Engineer: The target is an S24 family peptidase from an unclassified Paenibacillus, possibly just one domain of it.

Target sequence: MPCNSPFLKILYQIISSWRRNMGKFSYRATDNSMSGDRIYIGDVLIIEETQSYLPNEICAIANQSDISMLEFRRVEETETGHRLKASNIEIKEEIREHVIIVGRVVMAYRTP

Starting nanobody, numbered sequentially along the chain: EVQLVESGGGLVQAGGSLRLSCVASGIIGPPIFMAWYRQPPGNERDWVATIFRDSTNYADSVKGRFTVSRDNAKNTLYLQMNSLEPEDTATYYCWDKFLQIWGQGTLVTVSS

The predicted pose of the binder on its target:
């Protein structure tokens, strides 16, 4: 892709924002994508910052349009991209060419 | 329980300085995406400053006078306010984007 494409600039901004390792951080889930793992809207997720992951782990994925929003999926590499799997049965798996993995979920707890 | 508690507000003469603190409790890991807002009497809540990891941004009205910093060991966000003007009179709130919570606010009054 060209060095000056708008997509590459956005991707670079997201990557630069997440490259700094800060250890673990907390994030409140905004959807039910991982409800098969008993993770629901409002639960607090503890995320370990890393780009290293296993297929059975739940990854935190940065949104290209809003780096403050995270998606949560299990991720498998494919020849042309990444297979993203939610544990919510109503959410179909998808293949995405570019994915920004910022960490993995290491704990979740509910605050009601 | 996750909470944000602001402190450090008070009465100060124009030209003076004040440092506000926002302590986050009940979280694991440092807060990543935080902001200061202010609500002048009888007005809407206005954005003041944001910190995302180590990147900071400021409203034009406070640039050069206000500085955001944080102490990750204490889970505390700071707002250093210098060269205060009567127009800076407001209740100041901290906000955590990832946890989607507000503090209760601390009142700053700047007198002539």
């Amino acid at each position: 892709m060209p060095c000056n494409s708008p997509f590459l600039k956005i991707l670079y901004q997201i990557i630069s924002s997440w490259r700094r390792n800060m250890g673990k951080f907390s994030y409140r889930a905004t959807d039910n994508s991982m409800s098969g793992d008993r993770i629901y809207i409002g639960d607090v997720l503890i995320i370990e910052e890393t780009q290293s992951y296993l297929p059975n782990e739940i990854c935190a994925i940065a949104n290209q349009s809003d780096i403050s929003m995270l998606e949560f999926r299990r991720v498998e590499e494919t020849e042309t991209g990444h297979r993203l799997k939610a544990s919510n049965i109503e959410i179909k798996e998808e293949i995405r060419e570019h994915v920004i993995i910022v960490g993995r979920v290491v704990m979740a707890y509910r605050t009601p | 329980e996750v909470q944000l508690v602001e402190s450090g507000g008070g009465l100060v003469q124009a030209g003076g300085s004040l440092r506000l603190s926002c302590v986050a409790s009940g979280i694991i890991g440092p807060p990543i995406f935080m902001a200061w807002y202010r609500q002048p009497p009888g007005n809407e809540r206005d954005w003041v400053a944001t910190i995302f990891r180590d990147s900071t941004n400021y409203a034009d009205s406070v640039k050069g006078r206000f500085t955001v910093s944080r102490d990750n060991a204490k889970n505390t966000l700071y707002l250093q306010m210098n060269s205060l003007e009567p127009e800076d009179t407001a209740t100041y709130y901290c906000w955590d984007k990832f946890l989607q919570i507000w503090g209760q606010g601390t009142l700053v009054t700047v007198s002539s």

Analyst: Every structure and binding outcome here comes from computation, not measurement.

Engineer: The first step makes four replacements in the nanobody: G29Y and I32Q in CDR1, S55I in CDR2 and Q100R in CDR3. What happens?

Analyst: The design is predicted to bind more tightly and becomes the parent sequence. Where glycine only grazes the target's K24, Y29 rests against K24 and I46. Q32 keeps the target's F25 but gives up M22. I55 reaches the target's helical Q13 and I14, which serine does not engage. R100 settles against the target's T30 and hydrogen-bonds to the backbone of S68.

The longer side chains plausibly cover more surface. But the pose also shifts, and the binder's I28 loses its hold on the target's S26 and I46, so no single replacement can take the credit.

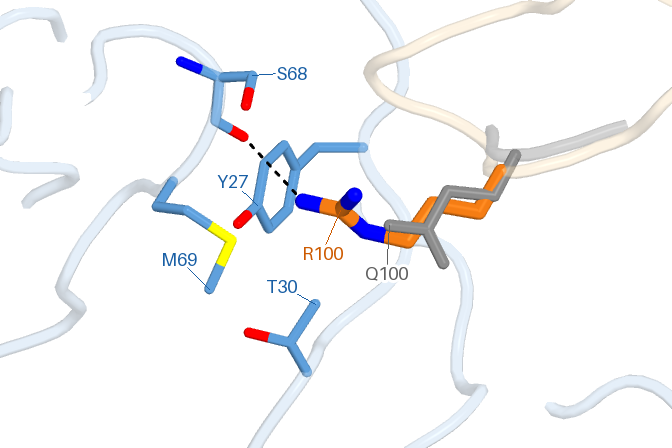
Q100R near the target's Y27, T30, S68 and M69, with the old side chain gray, the new one orange and target residues blue. Only one of the repeated predictions is pictured each time, with dashes for its possible hydrogen bonds; the description keeps to bonds found in a majority of the models.

Engineer: What about F33Y in CDR1, F52M and R53A in CDR2, and L99Y in CDR3?

Analyst: That ranks far lower, and no reliable complex emerges. In the parent sequence, F33 lies against the target's I67 and S68, F52 against I14 and W18, and L99 against S26, Y27 and V44. R53 forms a salt bridge with the target's E49 and hydrogen-bonds to S17. Alanine can do neither with its side chain, but any of the four changes could contribute.

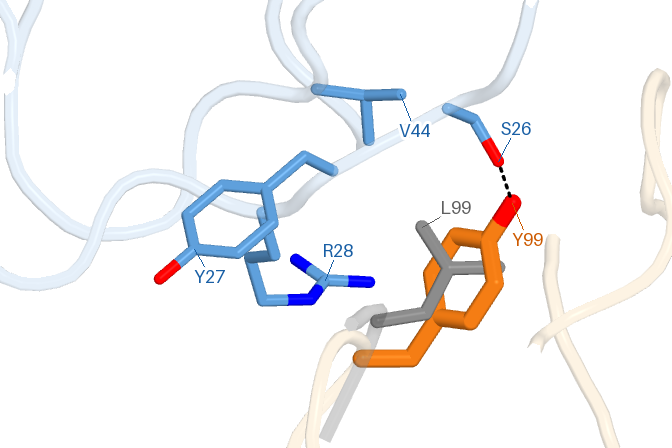
L99Y beside the target's S26, Y27, R28 and V44.

Engineer: How do I28H, F33L, F52W and R100E fare together?

Analyst: They are predicted to bind much worse, again without a trustworthy pose. I28, which touches the target's Y109, becomes more polar, and two phenylalanines at the interface change size. Glutamate also cannot donate the hydrogen bond that R100 gives the target's S68 backbone. These are possible causes, and none is isolated.

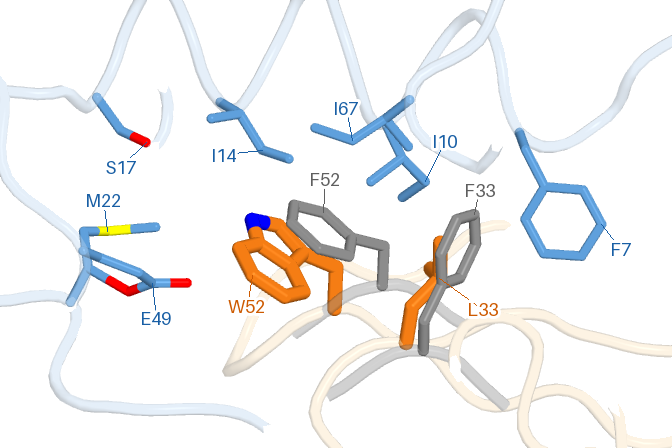
F52W and F33L with the target's I14, S17, M22 and I67.

Engineer: Suppose Y29W and L99W put tryptophan in both CDR1 and CDR3.

Analyst: The pair scores far below the parent sequence, and its placement on the target is uncertain. Y29 and L99 both sit against the target's strands, where L99 also makes a backbone hydrogen bond to R28. One or both tryptophans may be too bulky there.

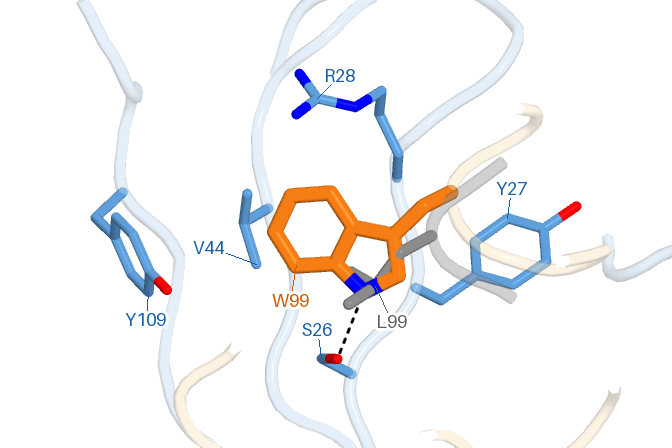
L99W near the target's S26, Y27, R28, V44 and Y109.

Engineer: And F52M on its own?

Analyst: It is predicted to bind more weakly. Methionine touches the same target residues, I14 and W18, so a change of partners does not explain it. A flat, rigid ring probably fits this hydrophobic helix face better than a flexible chain.

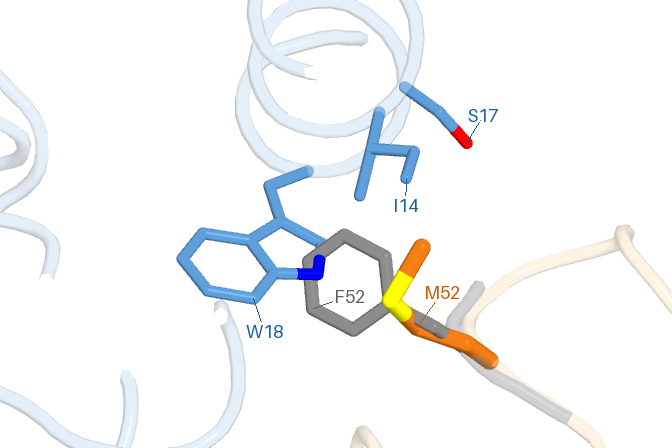
F52M against the target's I14, S17 and W18.

Engineer: What does L99V do alone?

Analyst: It is predicted to be neutral, so L99 stays. Valine loses the target's Y27 and V44 but retains S26 and the backbone hydrogen bond to R28. Leucine's extra reach appears dispensable.

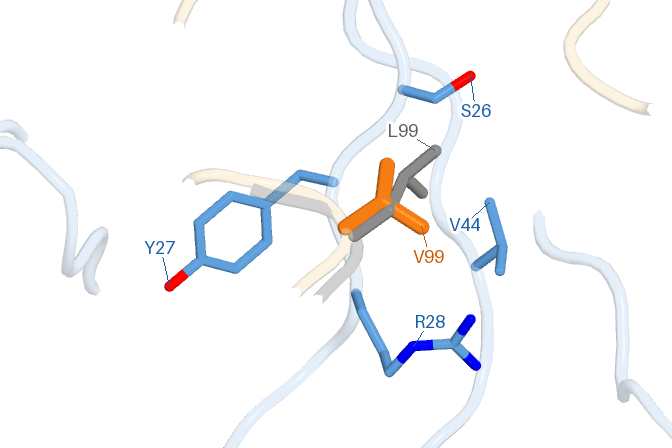
L99V alongside the target's S26, Y27, R28 and V44.

Engineer: The next step is N57D, in CDR2.

Analyst: It ranks level with the parent sequence and is not kept. Asparagine brushes the target's I10, and aspartate sits against it more fully. A charged group has little to offer a hydrocarbon side chain, which may be why closer contact brings no gain.

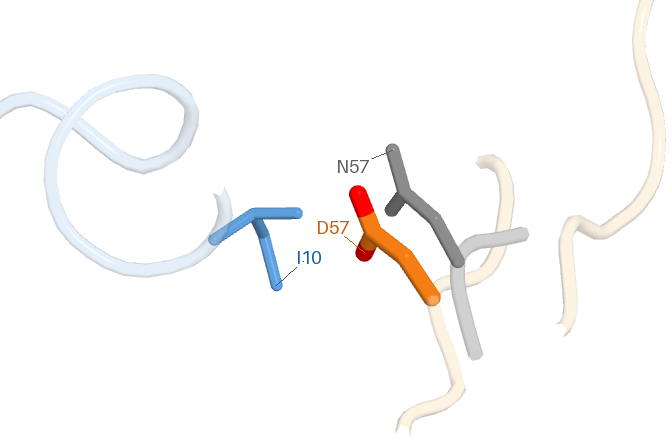
N57D next to the target's I10.

Engineer: What about W95K, at the base of CDR3?

Analyst: That is predicted to be beneficial, and it joins the parent sequence. Neither tryptophan nor lysine makes lasting contact with the target, so the contacts do not explain the gain. An indirect effect on the loop's shape is possible.

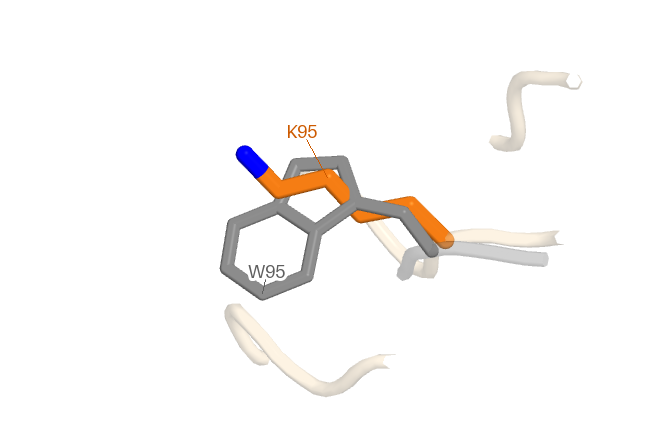
W95K, with no target residue close enough to be drawn.

Engineer: Then come N57V in CDR2 and K97E in CDR3.

Analyst: The design scores above the parent sequence, and both replacements carry forward. V57 turns asparagine's glancing contact with the target's I10 into a hydrophobic pairing. E97 only skims the target's S68, which lysine leans on. The binder's R53 also gains a hydrogen bond to the backbone of the target's R20, though the two positive charges come close. Valine suits I10 chemically, but the charge reversal at 97 could matter too.

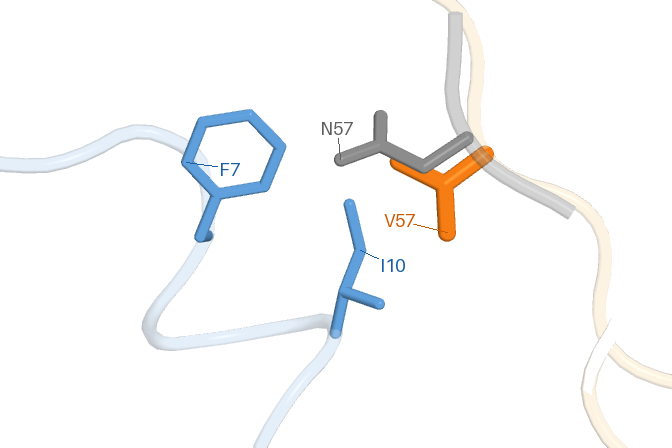
N57V near the target's F7 and I10.

Engineer: How does Y29P compare?

Analyst: It is predicted to bind worse. Proline touches the target's K24, F25 and I46, just as tyrosine now does, so the partners do not account for the drop. Its smaller ring may cover them less well, or its constrained backbone may strain CDR1.

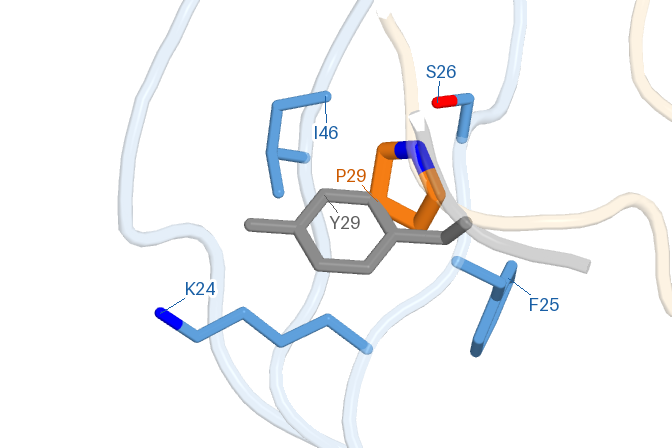
Y29P beside the target's K24, F25, S26 and I46.

Engineer: Consider Y29G, Q32R, F52Y and V57D together.

Analyst: They rank far lower. The pose moves, and G29 keeps only a faint contact with the target's K24. Y52 leaves the target's I14 and W18 and just grazes V102, while D57 loses I10. R32 turns glutamine's hydrogen bond with the target's E49 into a salt bridge, but that apparently cannot offset so much lost hydrophobic contact.

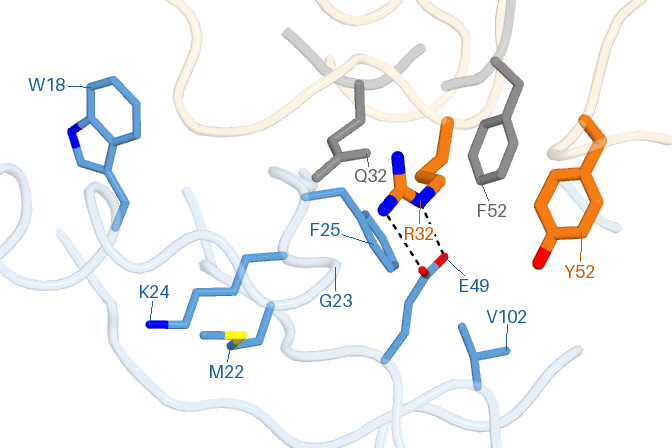
Q32R and F52Y with the target's W18, F25, E49 and V102.

Engineer: What follows from Y29S, Q32I, I55A and R100Q?

Analyst: Predicted binding is much weaker. S29 gains a hydrogen bond to the target's S26 but lets go of K24 and I46. I32 stays on the target's F25 but cannot hydrogen-bond to E49. A55 keeps the target's Q13 and loses I14, and Q100 no longer holds T30 or S68. These are the positions changed in the first step, so they seem to matter as a group, though their individual shares are unknown.

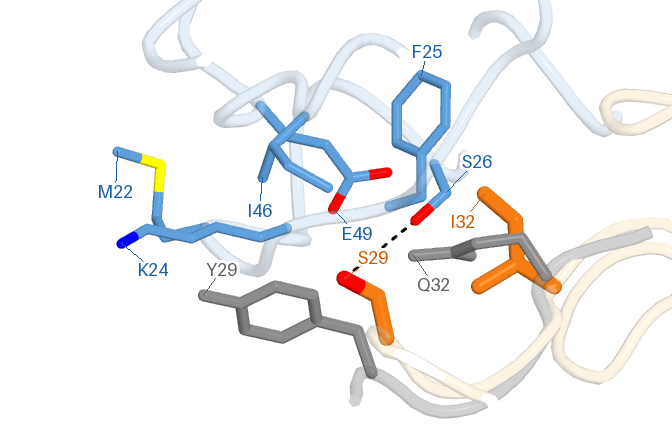
Y29S and Q32I near the target's K24, F25, S26, I46 and E49.

Engineer: And the combination of Y29L, F33Y, R53S and L99V?

Analyst: It is predicted to be strongly deleterious. L29 and Y33 retain their predecessors' partners, and V99 behaves as in its earlier, neutral step. The largest visible change is at 53. Arginine lies along the target's S17, W18 and M22, bonds to the R20 backbone and pairs with E49, whereas serine just hydrogen-bonds to N21. That makes R53S a suspect, without clearing the others.

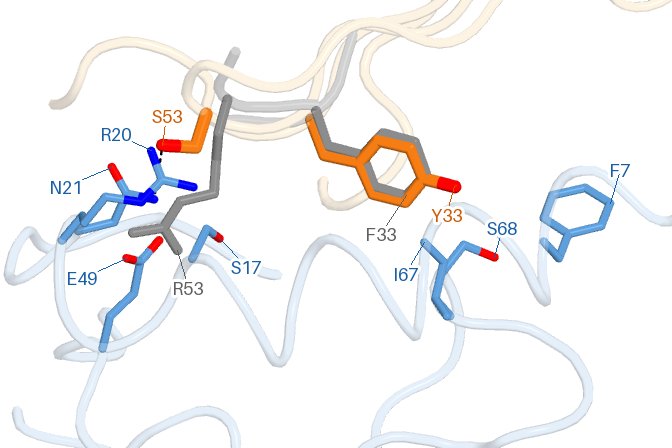
R53S and F33Y with the target's S17, R20, N21, E49, I67 and S68.

Engineer: What does F98Q do, in CDR3?

Analyst: This single replacement scores far below the parent sequence. Phenylalanine nestles among the target's W18, F25, Y27, S68 and L70. Glutamine keeps F25, Y27 and the backbone-to-backbone hydrogen bond with R28, but loses W18, S68 and L70. Since the backbone bond survives, the likely cause is a polar amide replacing a ring in a largely hydrophobic, aromatic pocket.

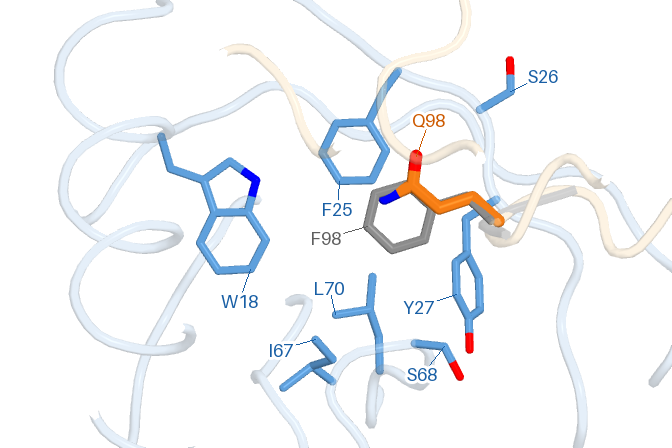
F98Q among the target's W18, F25, Y27, S68 and L70.

Engineer: How about R53S, D54E and V57I in CDR2, with I101L in CDR3?

Analyst: The set is predicted to bind more weakly. E54 preserves aspartate's salt bridge with the target's R20, and I57 stays on I10. L101 loses only a marginal contact with the target's R28. S53 hydrogen-bonds to the target's S17 and N21 but gives up W18, M22 and E49, which again suggests a cost to losing arginine.

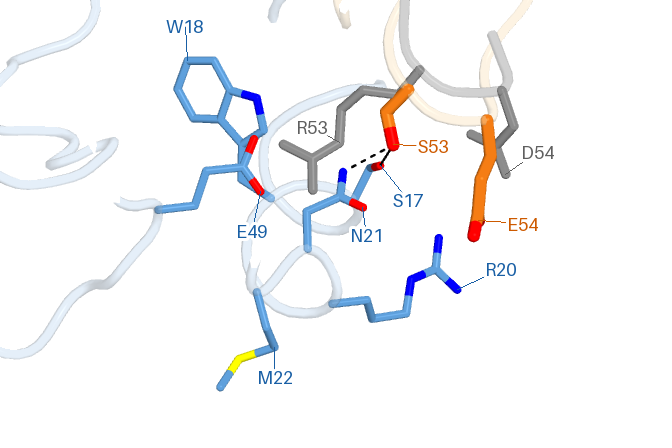
R53S and D54E near the target's S17, W18, R20, N21, M22 and E49.

Engineer: And R53N by itself?

Analyst: It ranks lower, which shows that replacing this arginine alone is enough to hurt the prediction. Asparagine hydrogen-bonds to the target's S17 but loses W18, M22, the R20 backbone and the E49 salt bridge. Arginine's length and charge seem to outweigh any repulsion from the target's R20.

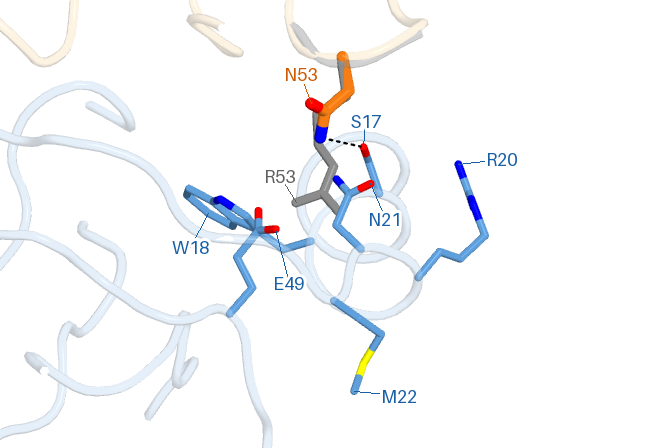
R53N beside the target's S17, W18, R20, M22 and E49.

Engineer: Which design comes out best overall?

Analyst: The parent sequence from the ninth step, carrying G29Y, I32Q, S55I, N57V, W95K, K97E and Q100R. It is predicted to bind far better than the starting nanobody, with a confidently modelled interface.

Final sequence: EVQLVESGGGLVQAGGSLRLSCVASGIIYPPQFMAWYRQPPGNERDWVATIFRDITVYADSVKGRFTVSRDNAKNTLYLQMNSLEPEDTATYYCKDEFLRIWGQGTLVTVSS

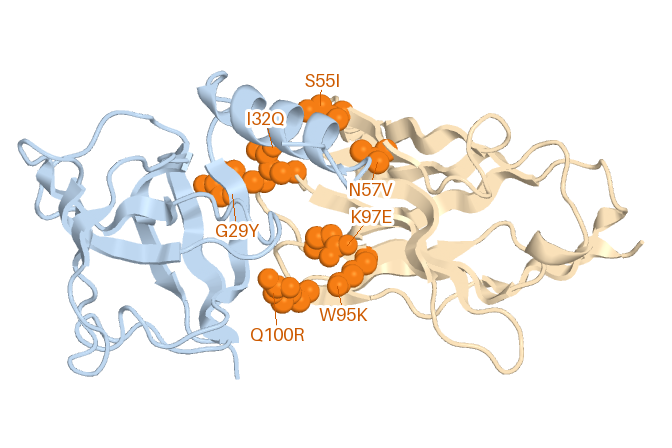
The whole final complex, with the target pale blue, the binder pale orange and side chains that differ from the start as orange spheres.

Engineer: So what does this target want from a binder?

Analyst: The predictions favor phenylalanine at binder position 98, filling the pocket around the target's W18, F25, Y27 and L70, and another at 52 against I14 and W18. At 53 they favor arginine, which spans the target's W18 and M22 and pairs with E49. Tyrosine is preferred to proline at 29, over the target's K24, F25 and I46. Leucine or valine serves at 99, whose backbone bonds to the target's R28, as does that of 98.

Support is less direct for hydrophobic side chains at 55 and 57 along the target's helix, for Q32 bonding to E49, and for R100 bonding to the S68 backbone, because these arrive in combinations. F33 against the target's I67 and an acidic residue at 54 facing R20 round out the modelled interface, though neither is varied alone. Lysine is favored over tryptophan at 95, for reasons the contacts leave open.

The predictions argue against a polar amide at 98, a flexible methionine at 52 and short side chains at 53. Large aromatics at 99 also look risky, although they appear only alongside other replacements.